Antibody Fv designs against cyclin-B3

Target, G2/mitotic-specific cyclin-B3 from Neoptera: MEINLLKVCDFDLGIPLSYRFLRRYARCAKVTMPVLTLARYILEYSLMDYATVSILDSKLAAASLYLALQMKKIGGWNETLQFYSGYRLEHIMSTVHLLNNGLHRKPREQLSTVRNKYSHKIFFEVAKTPLITNELLKP

Starting Fv, with residues numbered sequentially along each chain: VH: QVQLVQSGAEVKKPGASVKVSCKASGYTFTSYIIQWVRQAPGQGLEWMGEIDPKLDDTEYTENFKDRVTMTRDTSTSTVYMELSSLRSEDTAVYYCARLGLISLEFPYLDVWGQGTLVTVSS VL: DIQMTQSPSSLSASVGDRVTITCGASENIGVFVNWYQQKPGKAPKLLIYGASILEDGVPSRFSGSGSGTDFTLTISSLQPEDFATYYCQNSYTPTGTFGQGTKVEIK

Computed backbone of the complex, before any changes:
Amino acid sequence: MEINLLKVCDFDLGIPLSYRFLRRYARCAKVTMPVLTLARYILEYSLMDYATVSILDSKLAAASLYLALQMKKIGGWNETLQFYSGYRLEHIMSTVHLLNNGLHRKPREQLSTVRNKYSHKIFFEVAKTPLITNELLKP
Amino acid sequence: QVQLVQSGAEVKKPGASVKVSCKASGYTFTSYIIQWVRQAPGQGLEWMGEIDPKLDDTEYTENFKDRVTMTRDTSTSTVYMELSSLRSEDTAVYYCARLGLISLEFPYLDVWGQGTLVTVSS
Amino acid sequence: DIQMTQSPSSLSASVGDRVTITCGASENIGVFVNWYQQKPGKAPKLLIYGASILEDGVPSRFSGSGSGTDFTLTISSLQPEDFATYYCQNSYTPTGTFGQGTKVEIK
Repeated sequence: MEINLLKVCDFDLGIPLSYRFLRRYARCAKVTMPVLTLARYILEYSLMDYATVSILDSKLAAASLYLALQMKKIGGWNETLQFYSGYRLEHIMSTVHLLNNGLHRKPREQLSTVRNKYSHKIFFEVAKTPLITNELLKP
Repeated sequence: QVQLVQSGAEVKKPGASVKVSCKASGYTFTSYIIQWVRQAPGQGLEWMGEIDPKLDDTEYTENFKDRVTMTRDTSTSTVYMELSSLRSEDTAVYYCARLGLISLEFPYLDVWGQGTLVTVSS
Repeated sequence: DIQMTQSPSSLSASVGDRVTITCGASENIGVFVNWYQQKPGKAPKLLIYGASILEDGVPSRFSGSGSGTDFTLTISSLQPEDFATYYCQNSYTPTGTFGQGTKVEIK
């Protein structure tokens, strides 16, 4: 049902560059699909926010992954992620805060569609993951 | 028409190397990841690895990590898979395939090359 | 790596039979399973993704079910063109491991 709707809306424009960076980082850090799906939700959610328009795809991907790791209480930004992404944690933290602030705001109509998509069990219900405060996001 | 066209069959001796080419056409080459899958006679499918032609980024399964190299040439829209130190059990059909993504969430191999038979015999 | 174990390895069936093939994953992979059909001398063809969703152009006699570690492909009424080998594939991790295959043969 929901999958058929998503398929109808899909455009075959190749795999987006930000997702390819995210997939690379996730592969190198051996991240499982639930964590990757949460990171992807955060990334897709962020692309609806004009404030992210000037941020590099690689940085958005790195920040999305870090926020996902923190929300799942799995870990931080280790040497493997620093090596493969080229970002130290302090380099991405302002972007992480921006993404987290976006998750805390009341969803607009466009964001409700993204949130509804990622609330389904086929996406591990990642949109229902408890939010984390910026104070708990340790550098 | 989206196509992957592979190089022809090869006969090799044990210890040699083989390099199979896979030429893409009908789509933007650097917008998709290419994976390699092999199938020994009468056997199932075995995932070997992948290459992202935009990022020039590769990943190989543990079984092949020490013997396989995947490369690409963006000017000819071609990926290459080179397998070294060949053994008789490397006799197989080698497929290249494009990684598709339905609804940005469901990866699958959407376009396959015709396969390249590599025979390793003494 | 996640291991995918198919059962049975082969089966014989007649046209019109209901055929069921199972696939077990070594760990919870949600619904991230693809099913492919392969005929002799041909590359595999996608039938089902997301455990249960039919690819466009695939006949409705094919269905998929399951989540977690146990998955099933069902052919409700086997047709002559369905005699082939079927593979499940993990799509939960970037390393997309395949099951061993199930060969469906004419009885």

All structures and binding effects here were predicted from computer models, and none was measured.

1. With light-chain Gly30→Leu, the binder was predicted to be looser than the parent. The glycine, in CDR-L1, had no stable contact with the target, and the mutant could not be placed on the target reliably, so the cause was uncertain. The loop may have needed glycine's flexibility or lacked room for leucine. The mutation was dropped.

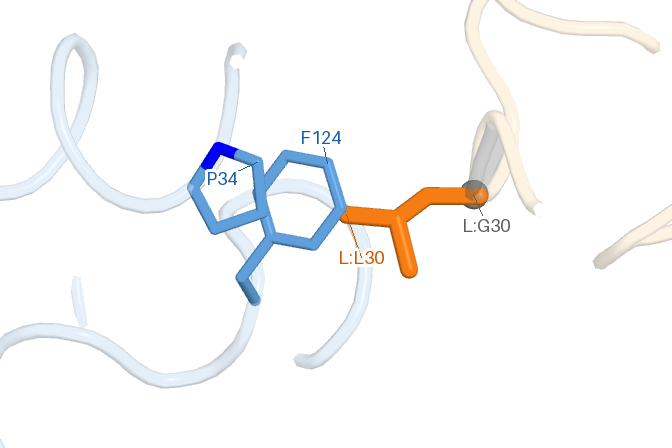
Light-chain Gly30→Leu overlaid on the parent's pose near target Pro34 and Phe124, with the old side chain gray, the new one orange and target residues blue. Each close-up shows one of several predicted models, with close polar atoms joined by dashes; the text goes by what most predictions agree on, which may be fewer bonds.

2. With heavy-chain Thr30→Gln, predicted affinity stayed about the same. This CDR-H1 position made a backbone hydrogen bond to target Arg20 before and after, which probably explained why the side chain mattered little. Elsewhere, the salt bridge from heavy-chain Glu50 to target Arg27 disappeared without evident cost. The parent was retained.

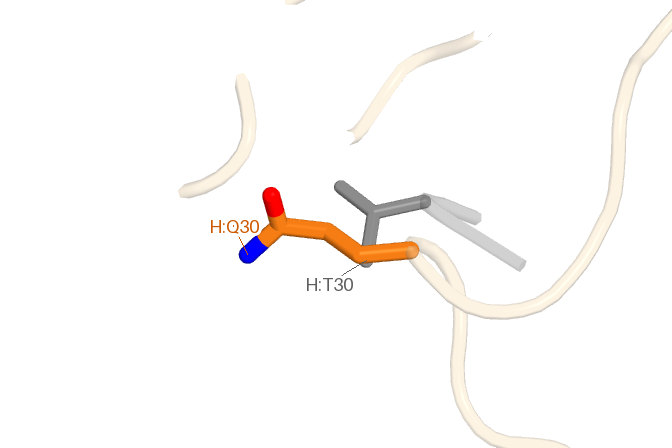
Heavy-chain Thr30→Gln, with no target residue near enough to be drawn.

3. For heavy-chain Leu104→Phe, the computed change in binding was an increase. The leucine, in CDR-H3, had touched target Pro16 and made a backbone hydrogen bond to target Arg40. Phenylalanine lost that bond but lay against target Pro16, Tyr19, Arg40, Leu43, Glu44 and Leu47. The larger, flat ring appeared to fill a partly hydrophobic pocket that leucine had only begun to occupy. This design became the parent.

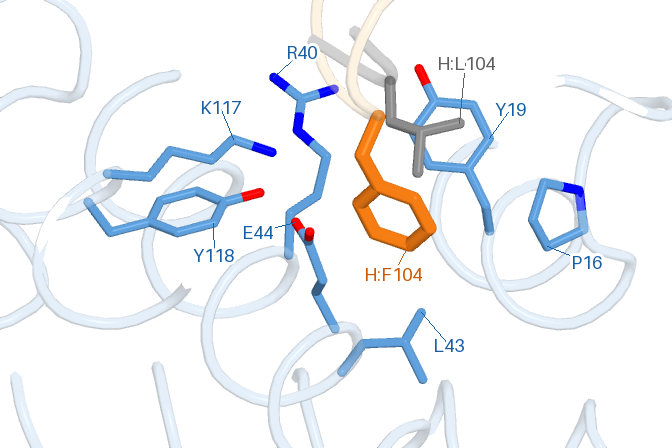
Heavy-chain Leu104→Phe among target Pro16, Tyr19, Arg40, Leu43, Glu44, Lys117 and Tyr118.

4. Heavy-chain Glu59→Ser seemed to do little to predicted binding. The glutamate, in CDR-H2, had formed a salt bridge with target Arg27, whereas serine merely rested against that residue. The bridge may have been dispensable because other acidic heavy-chain residues, Glu50 and Asp57, were also within reach of the arginine. Glutamate was kept.

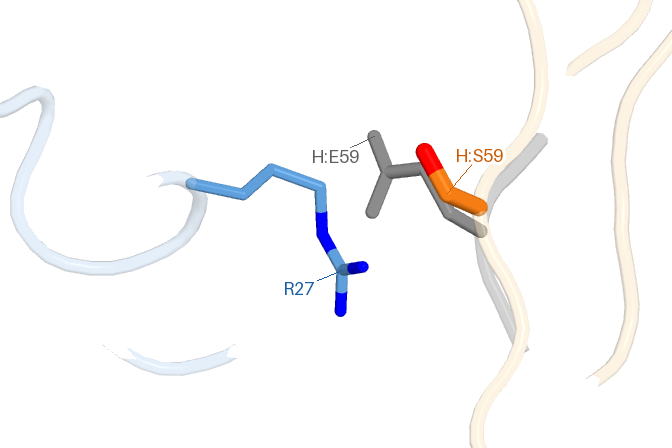
Heavy-chain Glu59→Ser beside target Arg27.

5. The model suggested that heavy-chain Phe104→Trp left affinity roughly where it was. Tryptophan preserved the contacts with target Pro16, Tyr19, Leu43 and Leu47 but gave up those with Arg40 and Glu44. Both aromatic rings thus covered the hydrophobic part of the pocket, which was probably their main advantage over leucine. Extra bulk added nothing, and phenylalanine stayed.

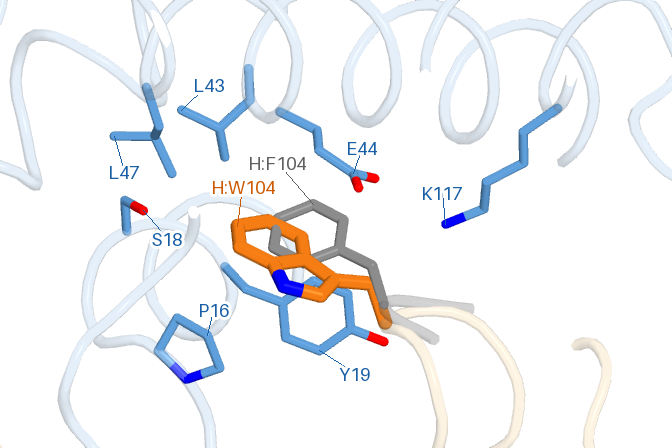
Heavy-chain Phe104→Trp among target Pro16, Ser18, Tyr19, Leu43, Glu44, Leu47 and Lys117.

6. The heavy-chain Ile102→Asn substitution reduced predicted affinity. The isoleucine, in CDR-H3, had no persistent target contact, while asparagine hydrogen-bonded to the backbone of target Gly14. Heavy-chain Tyr32 also gained a contact with target Leu13, as did light-chain Pro94 with target Arg27. These gains did not explain the result. Possibly the new bond failed to repay the cost of stripping water from the amide. The mutation was discarded.

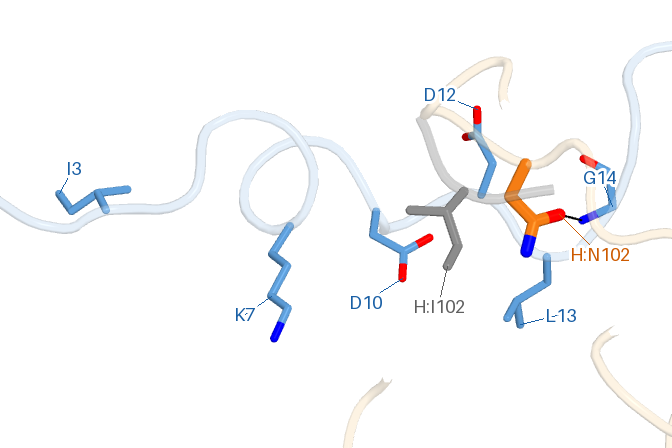
Heavy-chain Ile102→Asn near target Ile3, Lys7, Asp10, Asp12, Leu13 and Gly14.

7. Heavy-chain Ser103→Pro gave a binder that was expected to be looser than the parent. The serine had made a backbone hydrogen bond to target Lys117. Proline made no lasting contact, and light-chain Pro94 also lost touch with target Arg23. Since proline restricts backbone geometry, it may have bent CDR-H3 out of the shape that the bond required. Serine was retained.

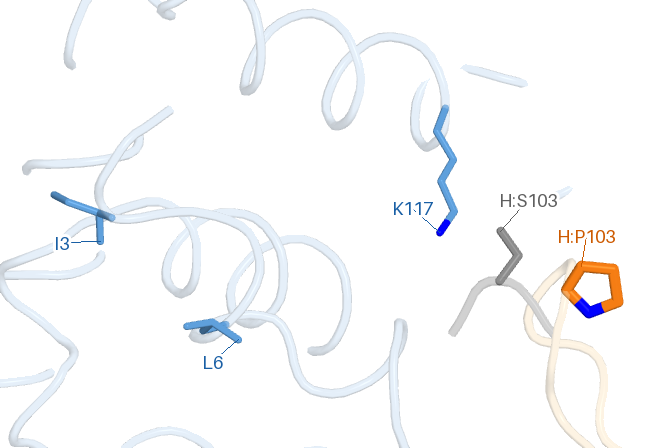
Heavy-chain Ser103→Pro near target Ile3, Leu6 and Lys117.

8. With heavy-chain Glu50→Gln, predicted affinity fell sharply. This CDR-H2 glutamate had formed salt bridges with both Arg23 and Arg27 on a helix of the target. The mutant yielded no trustworthy pose, so its contacts could not be read. Glutamine is nearly the same size but neutral, which pointed to the negative charge as the feature that mattered. The parent stood.

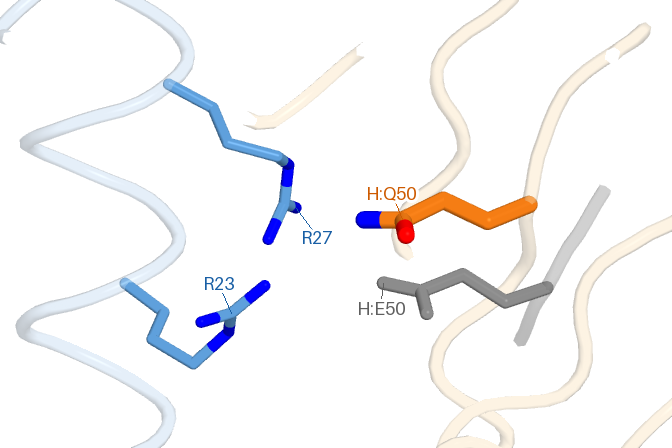
Heavy-chain Glu50→Gln with target Arg23 and Arg27.

9. For heavy-chain Leu55→Gly, the computed change in binding was a decrease. The leucine, in CDR-H2, had lain against target Leu17 and Phe21. Glycine held neither contact, and the salt bridge from heavy-chain Asp57 to target Arg24 was lost as well. Removing the side chain probably uncovered this hydrophobic patch and may have loosened the loop. The mutation was not kept.

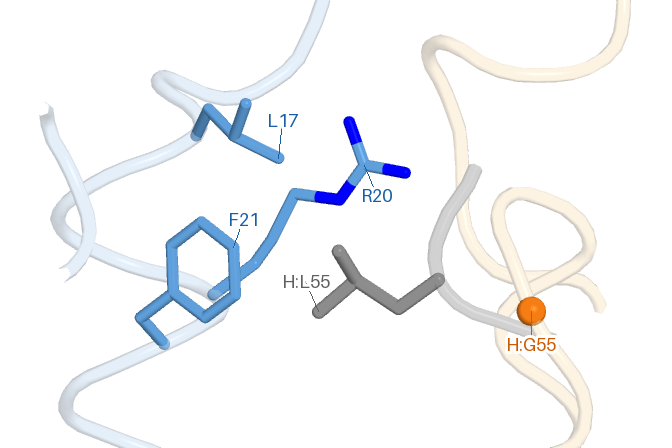
Heavy-chain Leu55→Gly facing target Leu17, Arg20 and Phe21.

10. Heavy-chain Asp52→Lys seemed to hurt predicted binding severely. The aspartate, also in CDR-H2, had formed a salt bridge with target Arg20. No dependable pose emerged for the mutant, leaving the explanation tentative. The charge reversal would have removed that bridge and brought a longer, positive side chain toward an arginine-rich surface likely to repel it. Aspartate stayed.

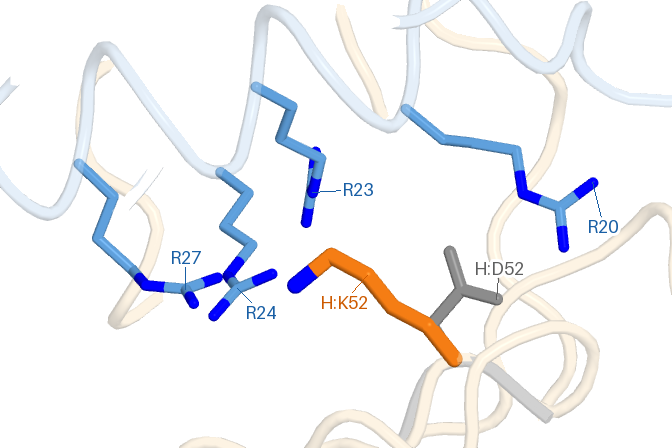
Heavy-chain Asp52→Lys overlaid on the parent's pose, with target Arg20, Arg23, Arg24 and Arg27.

11. The model suggested that heavy-chain Leu55→Ile left affinity lower than before. Isoleucine still touched target Phe21 but no longer reached target Leu17. The two side chains are alike in size and hydrophobicity, but isoleucine branches closer to the backbone, so shape appeared to count at this patch. Leucine was retained.

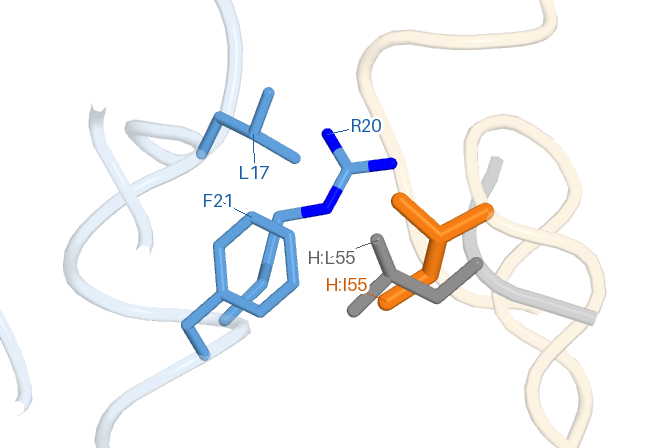
Heavy-chain Leu55→Ile facing target Leu17, Arg20 and Phe21.

12. The heavy-chain Leu55→Tyr substitution greatly reduced predicted affinity. Like leucine, tyrosine contacted target Leu17 and Phe21, so the local contacts did not account for the loss. Farther away, heavy-chain Phe104 lost target Leu47, heavy-chain Glu105 came close to the like-charged target Glu44, and light-chain Pro94 picked up target Arg27. The bulky ring may have shifted the whole binder, consistent with a site best fitted by leucine's size and shape. The parent was unchanged.

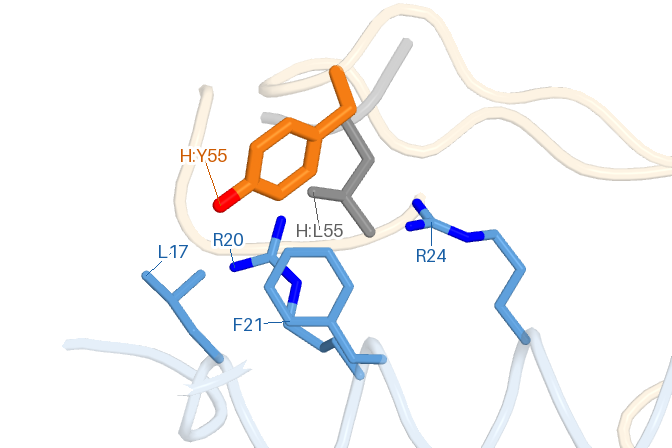
Heavy-chain Leu55→Tyr near target Leu17, Arg20, Phe21 and Arg24.

13. With heavy-chain Glu105→Ser, the binder was predicted to be tighter than the parent. This CDR-H3 glutamate had formed a salt bridge with target Arg40 and a hydrogen bond with target Tyr118, and had touched target Phe123. Serine kept the Phe123 contact and hydrogen-bonded to target Lys117 instead. The lost bridge made the gain hard to explain from contacts alone. A small neutral residue may have been easier to bury, and it would have avoided repulsion from target Glu44, which the glutamate had approached in the starting design. This design became the parent.

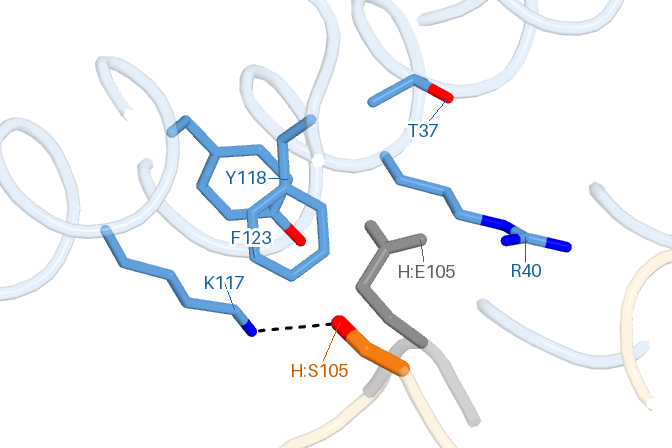
Heavy-chain Glu105→Ser near target Thr37, Arg40, Lys117, Tyr118 and Phe123.

14. With heavy-chain Ser31→Gln, expected affinity stayed about level. Both residues made a backbone-to-backbone hydrogen bond with target Ile15, and the mutant added a backbone hydrogen bond to target Arg20 without apparent benefit. Like its CDR-H1 neighbor at position 30, this residue seemed to work mainly through its main chain. Serine was kept.

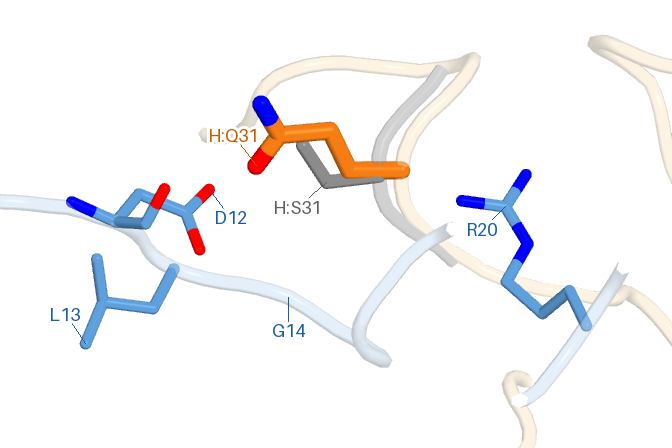
Heavy-chain Ser31→Gln near target Asp12, Leu13, Gly14 and Arg20.

15. For heavy-chain Pro107→Glu, the computed change in binding was an increase. The proline, in CDR-H3, had no consistent target contact. Glutamate lay along target Arg23, formed salt bridges with it and with target Arg40, and hydrogen-bonded to target Tyr19. These gains apparently outweighed the loss of a backbone hydrogen bond from heavy-chain Thr28 to target Asp12. The new carboxylate also gave target Arg40 an acidic partner again, after the removal of heavy-chain Glu105. The mutation was carried forward.

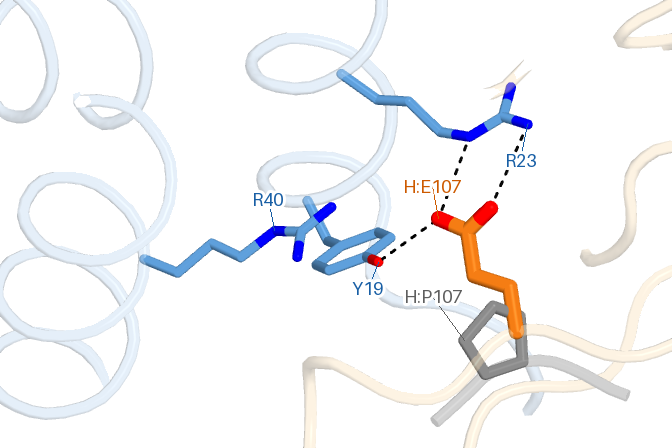
Heavy-chain Pro107→Glu with target Tyr19, Arg23 and Arg40.

The best design overall carried heavy-chain Leu104→Phe/Glu105→Ser/Pro107→Glu, all in CDR-H3. It was predicted to bind far better than the starting Fv, and its interface was modelled with confidence.

Final Fv: VH: QVQLVQSGAEVKKPGASVKVSCKASGYTFTSYIIQWVRQAPGQGLEWMGEIDPKLDDTEYTENFKDRVTMTRDTSTSTVYMELSSLRSEDTAVYYCARLGLISFSFEYLDVWGQGTLVTVSS VL: DIQMTQSPSSLSASVGDRVTITCGASENIGVFVNWYQQKPGKAPKLLIYGASILEDGVPSRFSGSGSGTDFTLTISSLQPEDFATYYCQNSYTPTGTFGQGTKVEIK

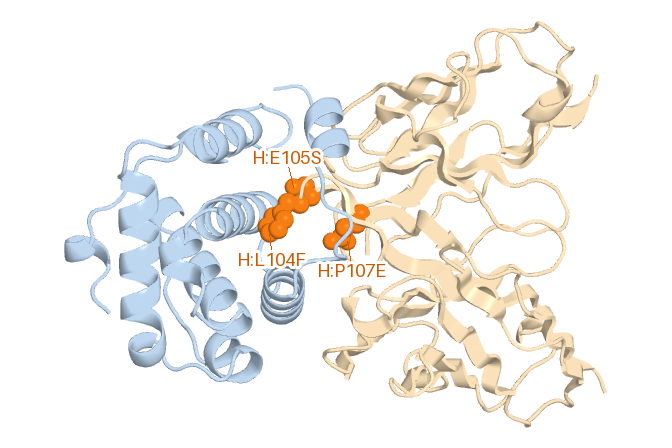
The final complex, with the target pale blue, the binder pale orange and the side chains that differ from the start as orange spheres.

Overall, the predictions favored well-placed acidic residues against the target's arginines: heavy-chain Glu50 for Arg23 and Arg27, heavy-chain Asp52 for Arg20, and heavy-chain Glu107 for Arg23 and Arg40. Not every salt bridge counted, since serine did about as well as glutamate at heavy-chain 59 and better at heavy-chain 105.

The two hydrophobic sites favored different shapes. The pocket around target Pro16, Tyr19, Leu43 and Leu47 suited an aromatic ring at heavy-chain 104, and phenylalanine was enough. The patch at target Leu17 and Phe21 suited leucine at heavy-chain 55. Heavy-chain 30 and 31 bonded through their backbones and tolerated glutamine.

The predictions argued against neutralizing heavy-chain Glu50, reversing the charge of heavy-chain Asp52, or replacing heavy-chain Leu55 with a smaller, β-branched or aromatic residue. They also disfavored asparagine at heavy-chain 102, proline at heavy-chain 103 and, with less structural evidence, leucine at light-chain 30.